The target is a DUF559 domain-containing protein: MGEVVLATHLRACKIGFEQEYKFHPERKWRADFLIKGSKILIEVEGGIWSGGRHTRGKGYLGDMEKYNSAAMMGFTVLRFSTEQVKSGMALKQIELLIKGK

The starting antibody Fv, with its heavy chain (HC) and light chain (LC) each numbered sequentially: VH: EVQLVQSGAEVKKPGESLKISCKGSGYTSTSVFIGWVRQMPGKGLEWMGIILINSGVTRYSPSFQGQVTISADKSITTAYLQWSSLKASDTAMYYCARLYEGIYYDYWGQGTLVTVSS VL: DIVMTQTPLSSPVTLGQPASISCRSSQSVLGDGGRQYLSWLQQRPGQPPRLLIYDASNRFSGVPDRFSGSGAGTDFTLKISRVEAEDVGVYYCMQVNPLPATFGGGTKVEIK

Structure prediction before any mutation:
């Protein structure tokens, strides 16, 4: 699972993180990761072509509401596929973002 | 079985460049961190840095930052340690090791002896 | 940087007798999830380091049960319950939280 791999990468580089982070005071929304000391949220998602119930209808609209809410609360949300995590590209981009802040 | 096989011993002169290698086998993961460790003659172990093979993301010990270059070739699951200009004080045994899940170094290479002398 | 201090520097031991090695870190090596980022390595004469213990107390695969690790926070101990001839070598503690990773100075175990 991509979350396990990303946690391994962040741990190896000693980038502090929280998993299953609840970023909204009232809603049950969680991000897969928060980078500690920042407003950076990370979502690890399955392959685009394996889409499930969330590609249409309420699930899709719920995701839009979630991410818009995170943005309005001042979070930067990065979304990566499992493949992007496994390749090491996700870690590379996270490090670039952290260095740029 | 997991193995890290390092390139052979080197005898060099001060000022020469050098690139030594650490090739992994026995595992299929593409998200592998390899660390480099120096052991000067008769001395203990010193951590030099790590690299994620797939992306080239590195972290260096401050003592080695700017002194060496750690790099990788993911197509052959190989990490490298490189000097642009060797010094006599670089004479040491160099080990590579695999960092398991970001927690501990489980498998170690056999070592590469680098001797730098006139 | 975390300084890892090992004692003793040398431990001559009669075959079949116990040995005990101490490692003290200058800061806690405790990380997320309650994990102690402390390992013990063995380096036999002329050989590369070999992992014995990870997470302060867990034996790595293939390590004999005469090796045990204990401790938490900043104080850690490696024990060999009955030293055998093959246990001769230098033992290192190592931490990987925080970076840079650091090693203790080593403890030489030898047969007297």

Every structure and binding outcome here comes from prediction, and none has been measured.

What does HC V57I do to the starting design? The predicted effect is neutral, so the start remains the running best. In CDR-H2, valine rests against target L91 and K92, and isoleucine does the same. Elsewhere, LC R35 comes close to target R11, which is also positive. The extra methyl group finds no new partner and seems to add little.

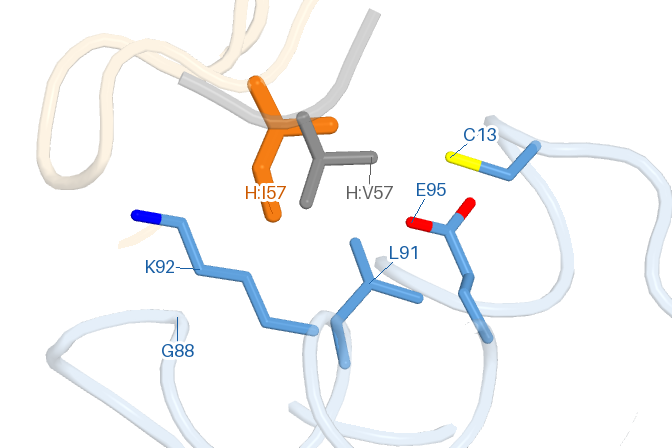
HC V57I is shown near target L91 and K92, with the old side chain gray, the new one orange and target residues blue. These views use one predicted model apiece and draw its polar contacts as dashes; the text counts only contacts that most of the models share.

How does LC V96L fare? This design is predicted to bind better and becomes the running best. Either residue at this CDR-L3 position hydrogen-bonds to target K14 through its backbone. The differences appear in CDR-L1, where LC D32 now lies against target R11 and LC R35 approaches the same arginine. Leucine may therefore act indirectly, by adjusting how neighboring loops sit.

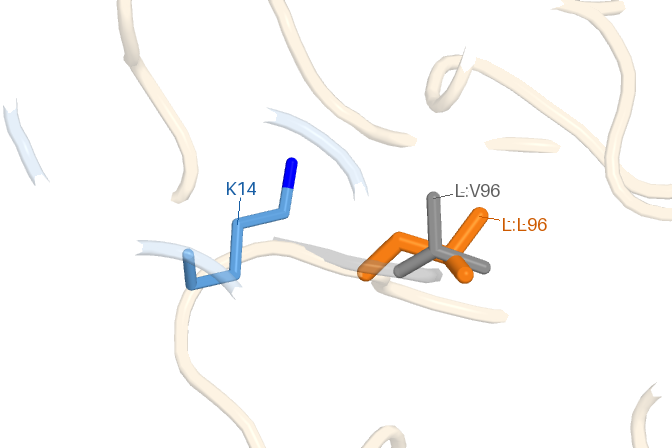
LC V96L is shown beside target K14.

With LC L96 in place, what comes of HC R59Y? The modelled interaction gets far weaker, and the edit is dropped. This CDR-H2 arginine leans on target C13 and forms a salt bridge with target E95. With tyrosine, the antibody cannot be placed reliably on the target. A neutral ring cannot replace the charge pairing, which is the likely cause.

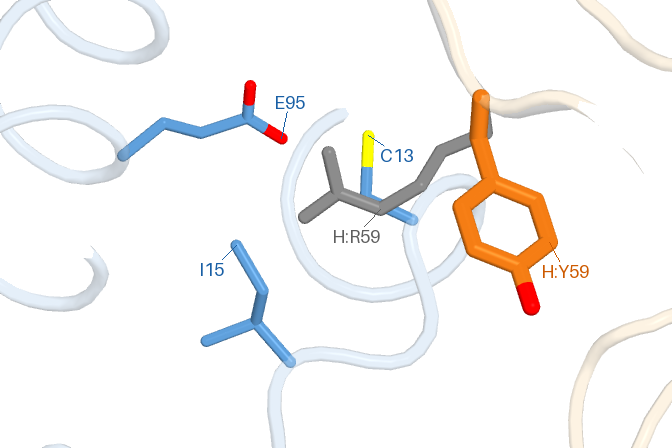
HC R59Y is overlaid on the earlier design's pose, with target C13, I15 and E95.

What is the effect of HC S31H? It is computed to be unfavorable, so serine stays. In CDR-H1, the serine hydrogen-bonds to target H9, whereas the histidine design has no dependable binding geometry. Histidine can form hydrogen bonds too, but its ring probably needs more room and a different spacing than a small hydroxyl does.

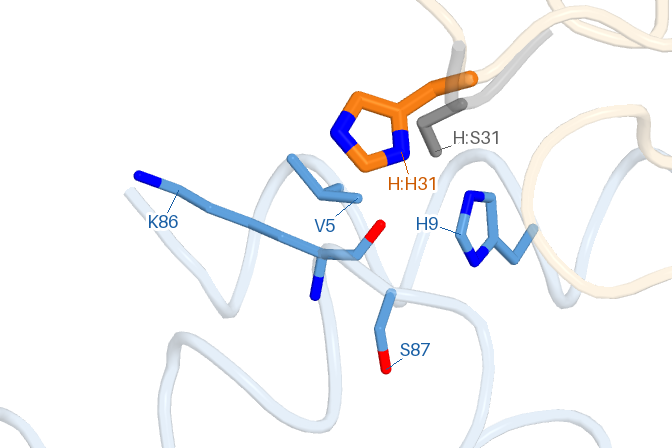
HC S31H appears with target V5, H9, K86 and S87.

How does the running best respond to LC R35T? It is predicted to bind far worse, and arginine is retained. The only notable feature of this CDR-L1 arginine at the interface is its closeness to target R11. Removing a like charge might seem helpful, yet the threonine design settles into no convincing complex. The contacts do not explain this result.

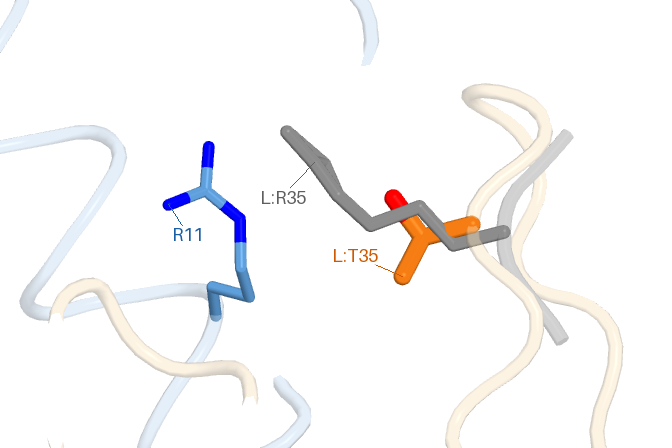
LC R35T is superimposed on the earlier design's pose, next to target R11.

What about HC S55A? The predicted effect is positive, and this design becomes the running best. Both serine and alanine at this CDR-H2 position sit against target G88 and make a backbone hydrogen bond to target K92. Neither contact requires the hydroxyl. A plain methyl group may suit the close approach to glycine because it avoids partly burying a polar group, though the unchanged contacts cannot confirm that.

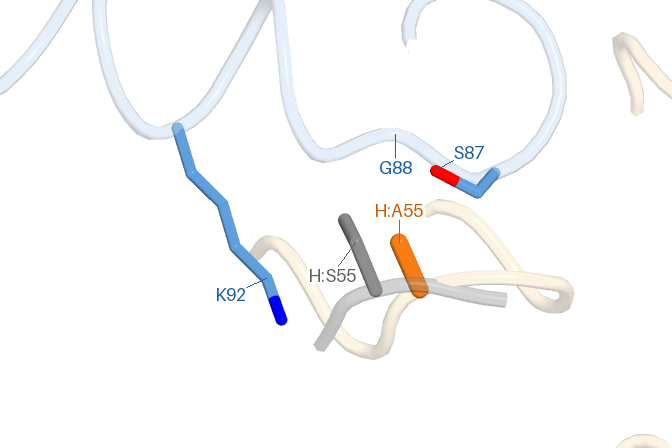
HC S55A is drawn with target S87, G88 and K92.

With HC A55 carried forward, what does HC G102W do? It is expected to hurt greatly and is set aside. The CDR-H3 glycine lies just within reach of target T8, R11, A12 and K14, and the tryptophan design has no trustworthy placement. Such light contact need not mean there is a pocket to fill. The loop may pass too close to the target helix to fit a side chain, or it may need backbone angles that favor glycine.

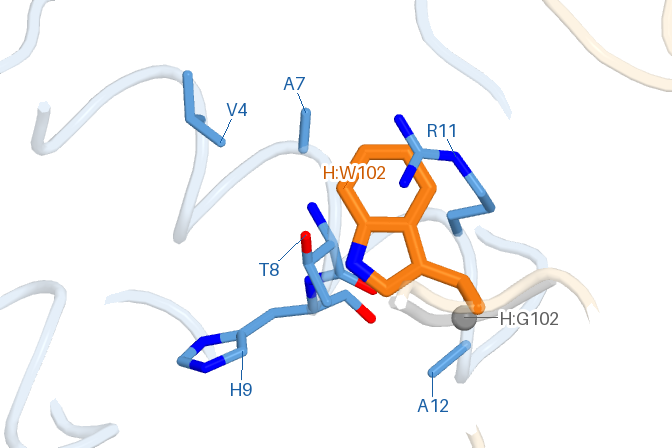
HC G102W is laid over the earlier design's pose, near target T8, H9, R11 and A12.

What follows from LC Y37T? The modelled interaction gets much weaker, so the running best keeps its tyrosine. From CDR-L1, that tyrosine lies against target R11 and K14, while threonine keeps no lasting contact with the target. An aromatic ring offers a broad surface for the long side chains of arginine and lysine, and threonine is probably too short to reach them.

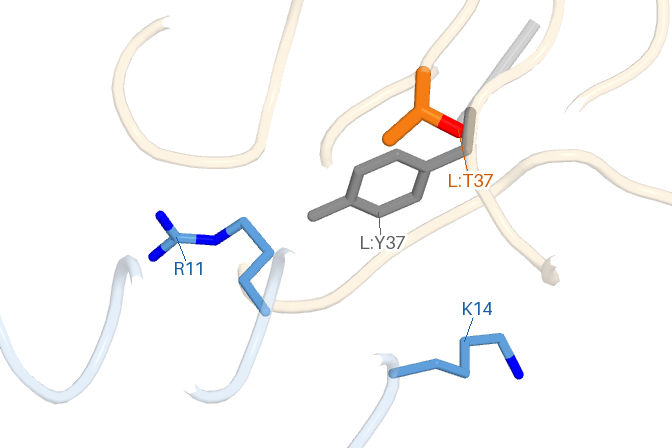
LC Y37T is shown with target R11 and K14.

How does LC P98E compare? It is computed to be favorable and joins the running best. The CDR-L3 proline has no persistent contact with the target, and glutamate only grazes target K14. Nearby, the backbone hydrogen bond from LC L96 to target K14, which had lapsed in the preceding running best, returns. LC Y37 and LC N97 stop resting on that lysine, and LC D32 loses its packing against target R11. Since the glutamate forms no salt bridge, the benefit may come from freeing the loop of proline's backbone constraint.

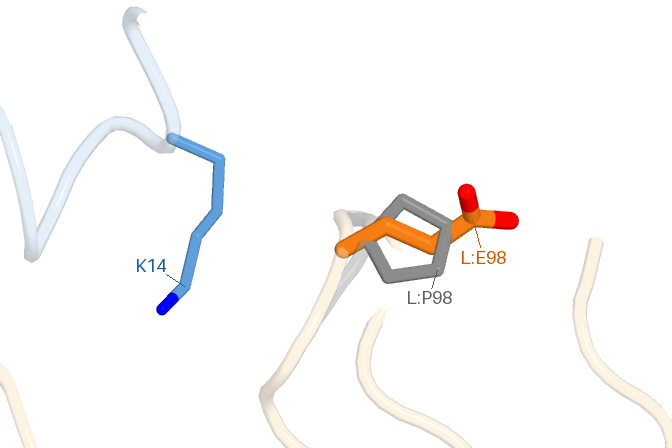
LC P98E appears next to target K14.

With LC E98 included, what does LC G33D bring? Predicted binding is about the same, and the edit is not kept. The CDR-L1 glycine has no regular target partner, while aspartate forms a salt bridge with target R11. However, neighboring LC D32 gives up its own salt bridge to that arginine and pairs with target K36. One aspartate seems to take over the other's role, with no net benefit from the rearrangement.

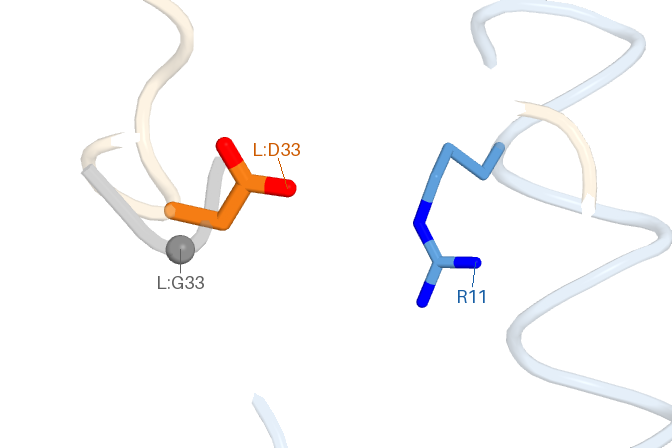
LC G33D is drawn beside target R11.

What happens with LC Y37D? The predicted effect is negative, and tyrosine stays again. In the running best its ring still rests on target R11, whereas aspartate makes no sustained contact. An acid near an arginine looks attractive, but it has to reach its partner. As with threonine, the likely cost is the loss of the ring's length and surface.

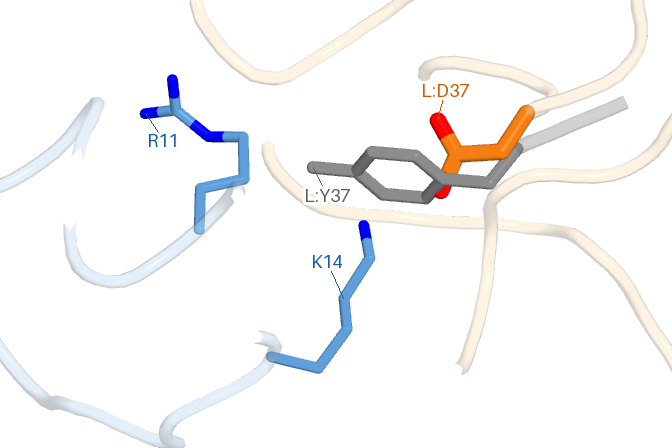
LC Y37D appears with target R11 and K14.

Does HC N54D change anything? This design is predicted to bind worse and is left behind. The CDR-H2 asparagine hydrogen-bonds to the backbone of target K86 and nestles against target S87, while aspartate merely brushes both. The two side chains are almost the same shape, but only the amide can donate a hydrogen bond. If the partner is the backbone carbonyl, as seems likely, a carboxylate is a poor match.

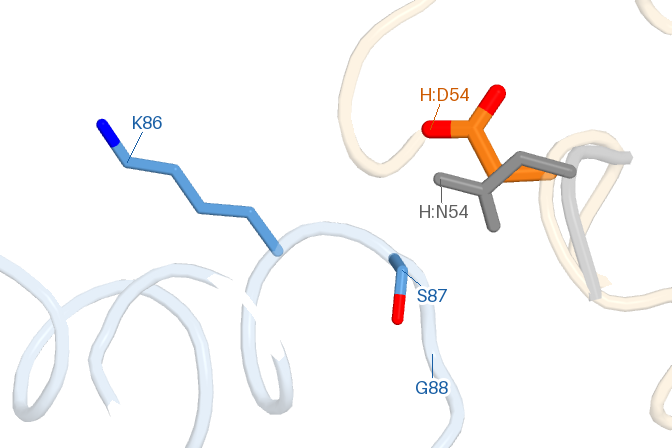
HC N54D is shown alongside target K86, S87 and G88.

Where does HC G102Y lead? It is computed to be strongly unfavorable, so glycine remains. The glycine's glancing contacts with target T8, R11, A12 and K14 give way to a complex with no well-defined arrangement. Tyrosine plausibly meets the same difficulty as tryptophan, either crowding the helix or distorting CDR-H3.

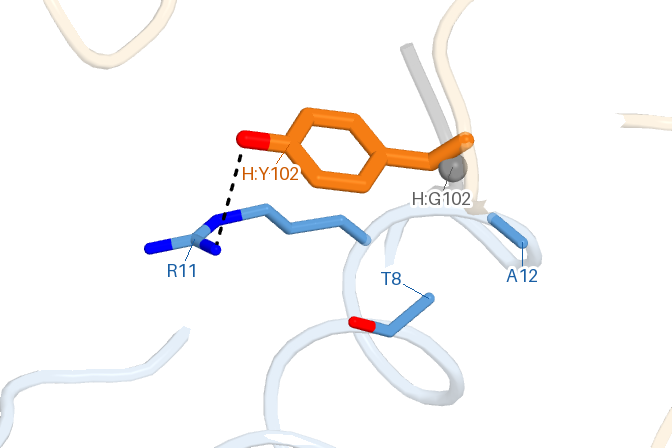
HC G102Y is drawn with target T8, R11 and A12.

What is the result of HC L99V? The edit is expected to hurt, and the running best is unchanged. Leucine in CDR-H3 touches target A12, but valine does not hold on to any target residue. Both are hydrophobic, so the difference is probably reach: valine is shorter, and the target's alanine is too small to close the gap.

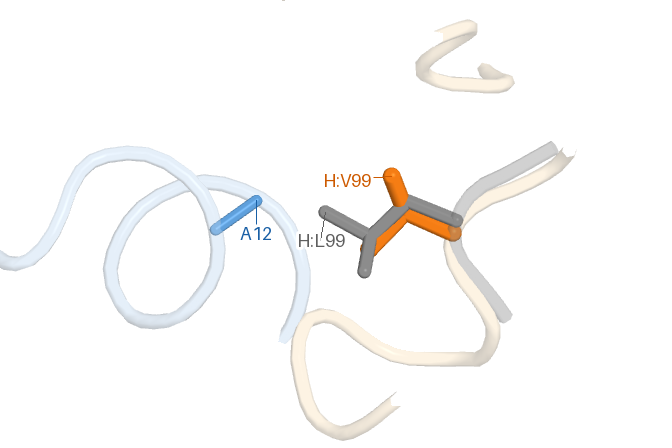
HC L99V is shown near target A12.

How does LC E98Y turn out? The modelled interaction stays about as strong, and glutamate is retained. Tyrosine skims target K14 just as glutamate does. That an acid and a neutral aromatic residue perform alike supports the inference that removing proline matters more here than adding a charge.

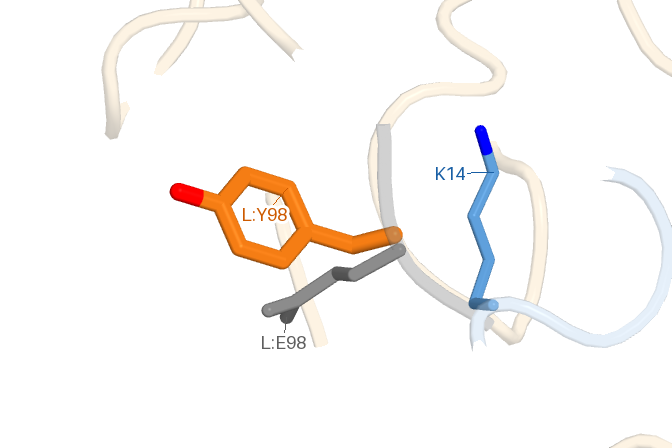
LC E98Y appears beside target K14.

What does HC G102Q do? The design is predicted to bind far worse, and the edit is discarded. Glycine sits lightly by target T8, R11, A12 and K14, while the glutamine design yields no reliable bound arrangement. Glutamine is flexible and polar, so the trouble extends beyond aromatic rings. Limited space and a need for glycine's backbone freedom both remain plausible.

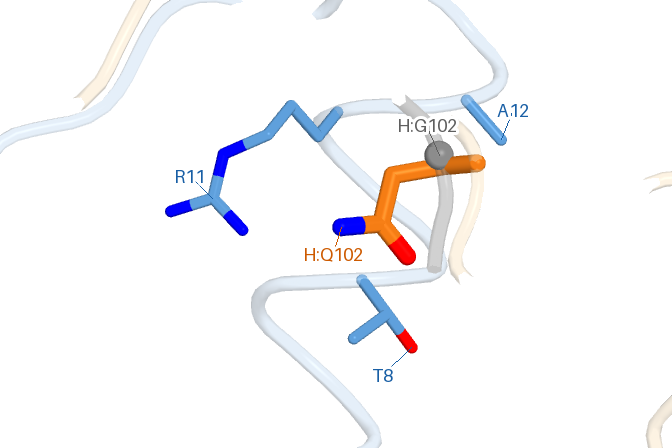
HC G102Q is shown with target T8, R11 and A12.

The best design overall carries HC S55A, LC V96L and LC P98E. It is predicted to bind far better than the start, and its interface is modelled with moderate confidence.

Its sequence is: VH: EVQLVQSGAEVKKPGESLKISCKGSGYTSTSVFIGWVRQMPGKGLEWMGIILINAGVTRYSPSFQGQVTISADKSITTAYLQWSSLKASDTAMYYCARLYEGIYYDYWGQGTLVTVSS VL: DIVMTQTPLSSPVTLGQPASISCRSSQSVLGDGGRQYLSWLQQRPGQPPRLLIYDASNRFSGVPDRFSGSGAGTDFTLKISRVEAEDVGVYYCMQLNELPATFGGGTKVEIK

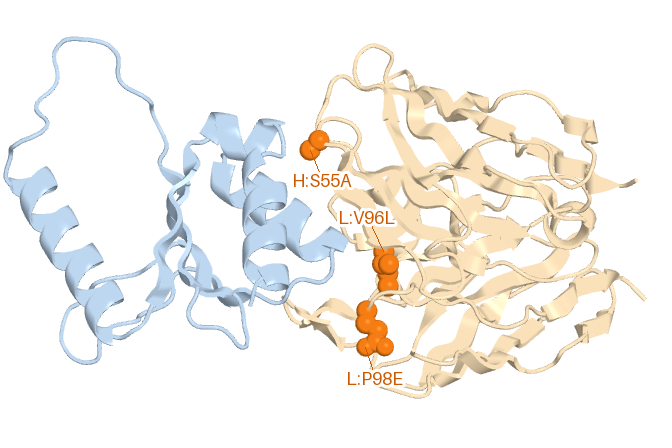
The whole final complex is shown with the target pale blue, the binder pale orange and the side chains from HC S55A, LC V96L and LC P98E as orange spheres.

The predictions favor a binder that covers the target helix around H9, A12 and C13 with hydrophobic side chains of sufficient reach, supplied by HC F33, HC L52, HC L99 and LC L99. Beside them, they favor a small hydrogen-bonding residue at HC 31 and glycine at HC 102. Target R11 is met by the ring of LC Y37, the acid of LC D32 and the backbone of HC E101. Near target K14, the preference is for leucine at LC 96, which bonds through its backbone, and for glutamate or tyrosine over proline at LC 98.

Along the target stretch from K86 to E95, the predictions favor an amide at HC 54, alanine at HC 55, valine or isoleucine at HC 57, and arginine at HC 59 to pair with target E95. They argue against bulk at HC 31 or HC 102, shorter side chains at HC 99 or LC 37, an acid at HC 54, and giving up the salt bridge at HC 59. They also favor arginine over threonine at LC 35, for reasons the contacts do not reveal.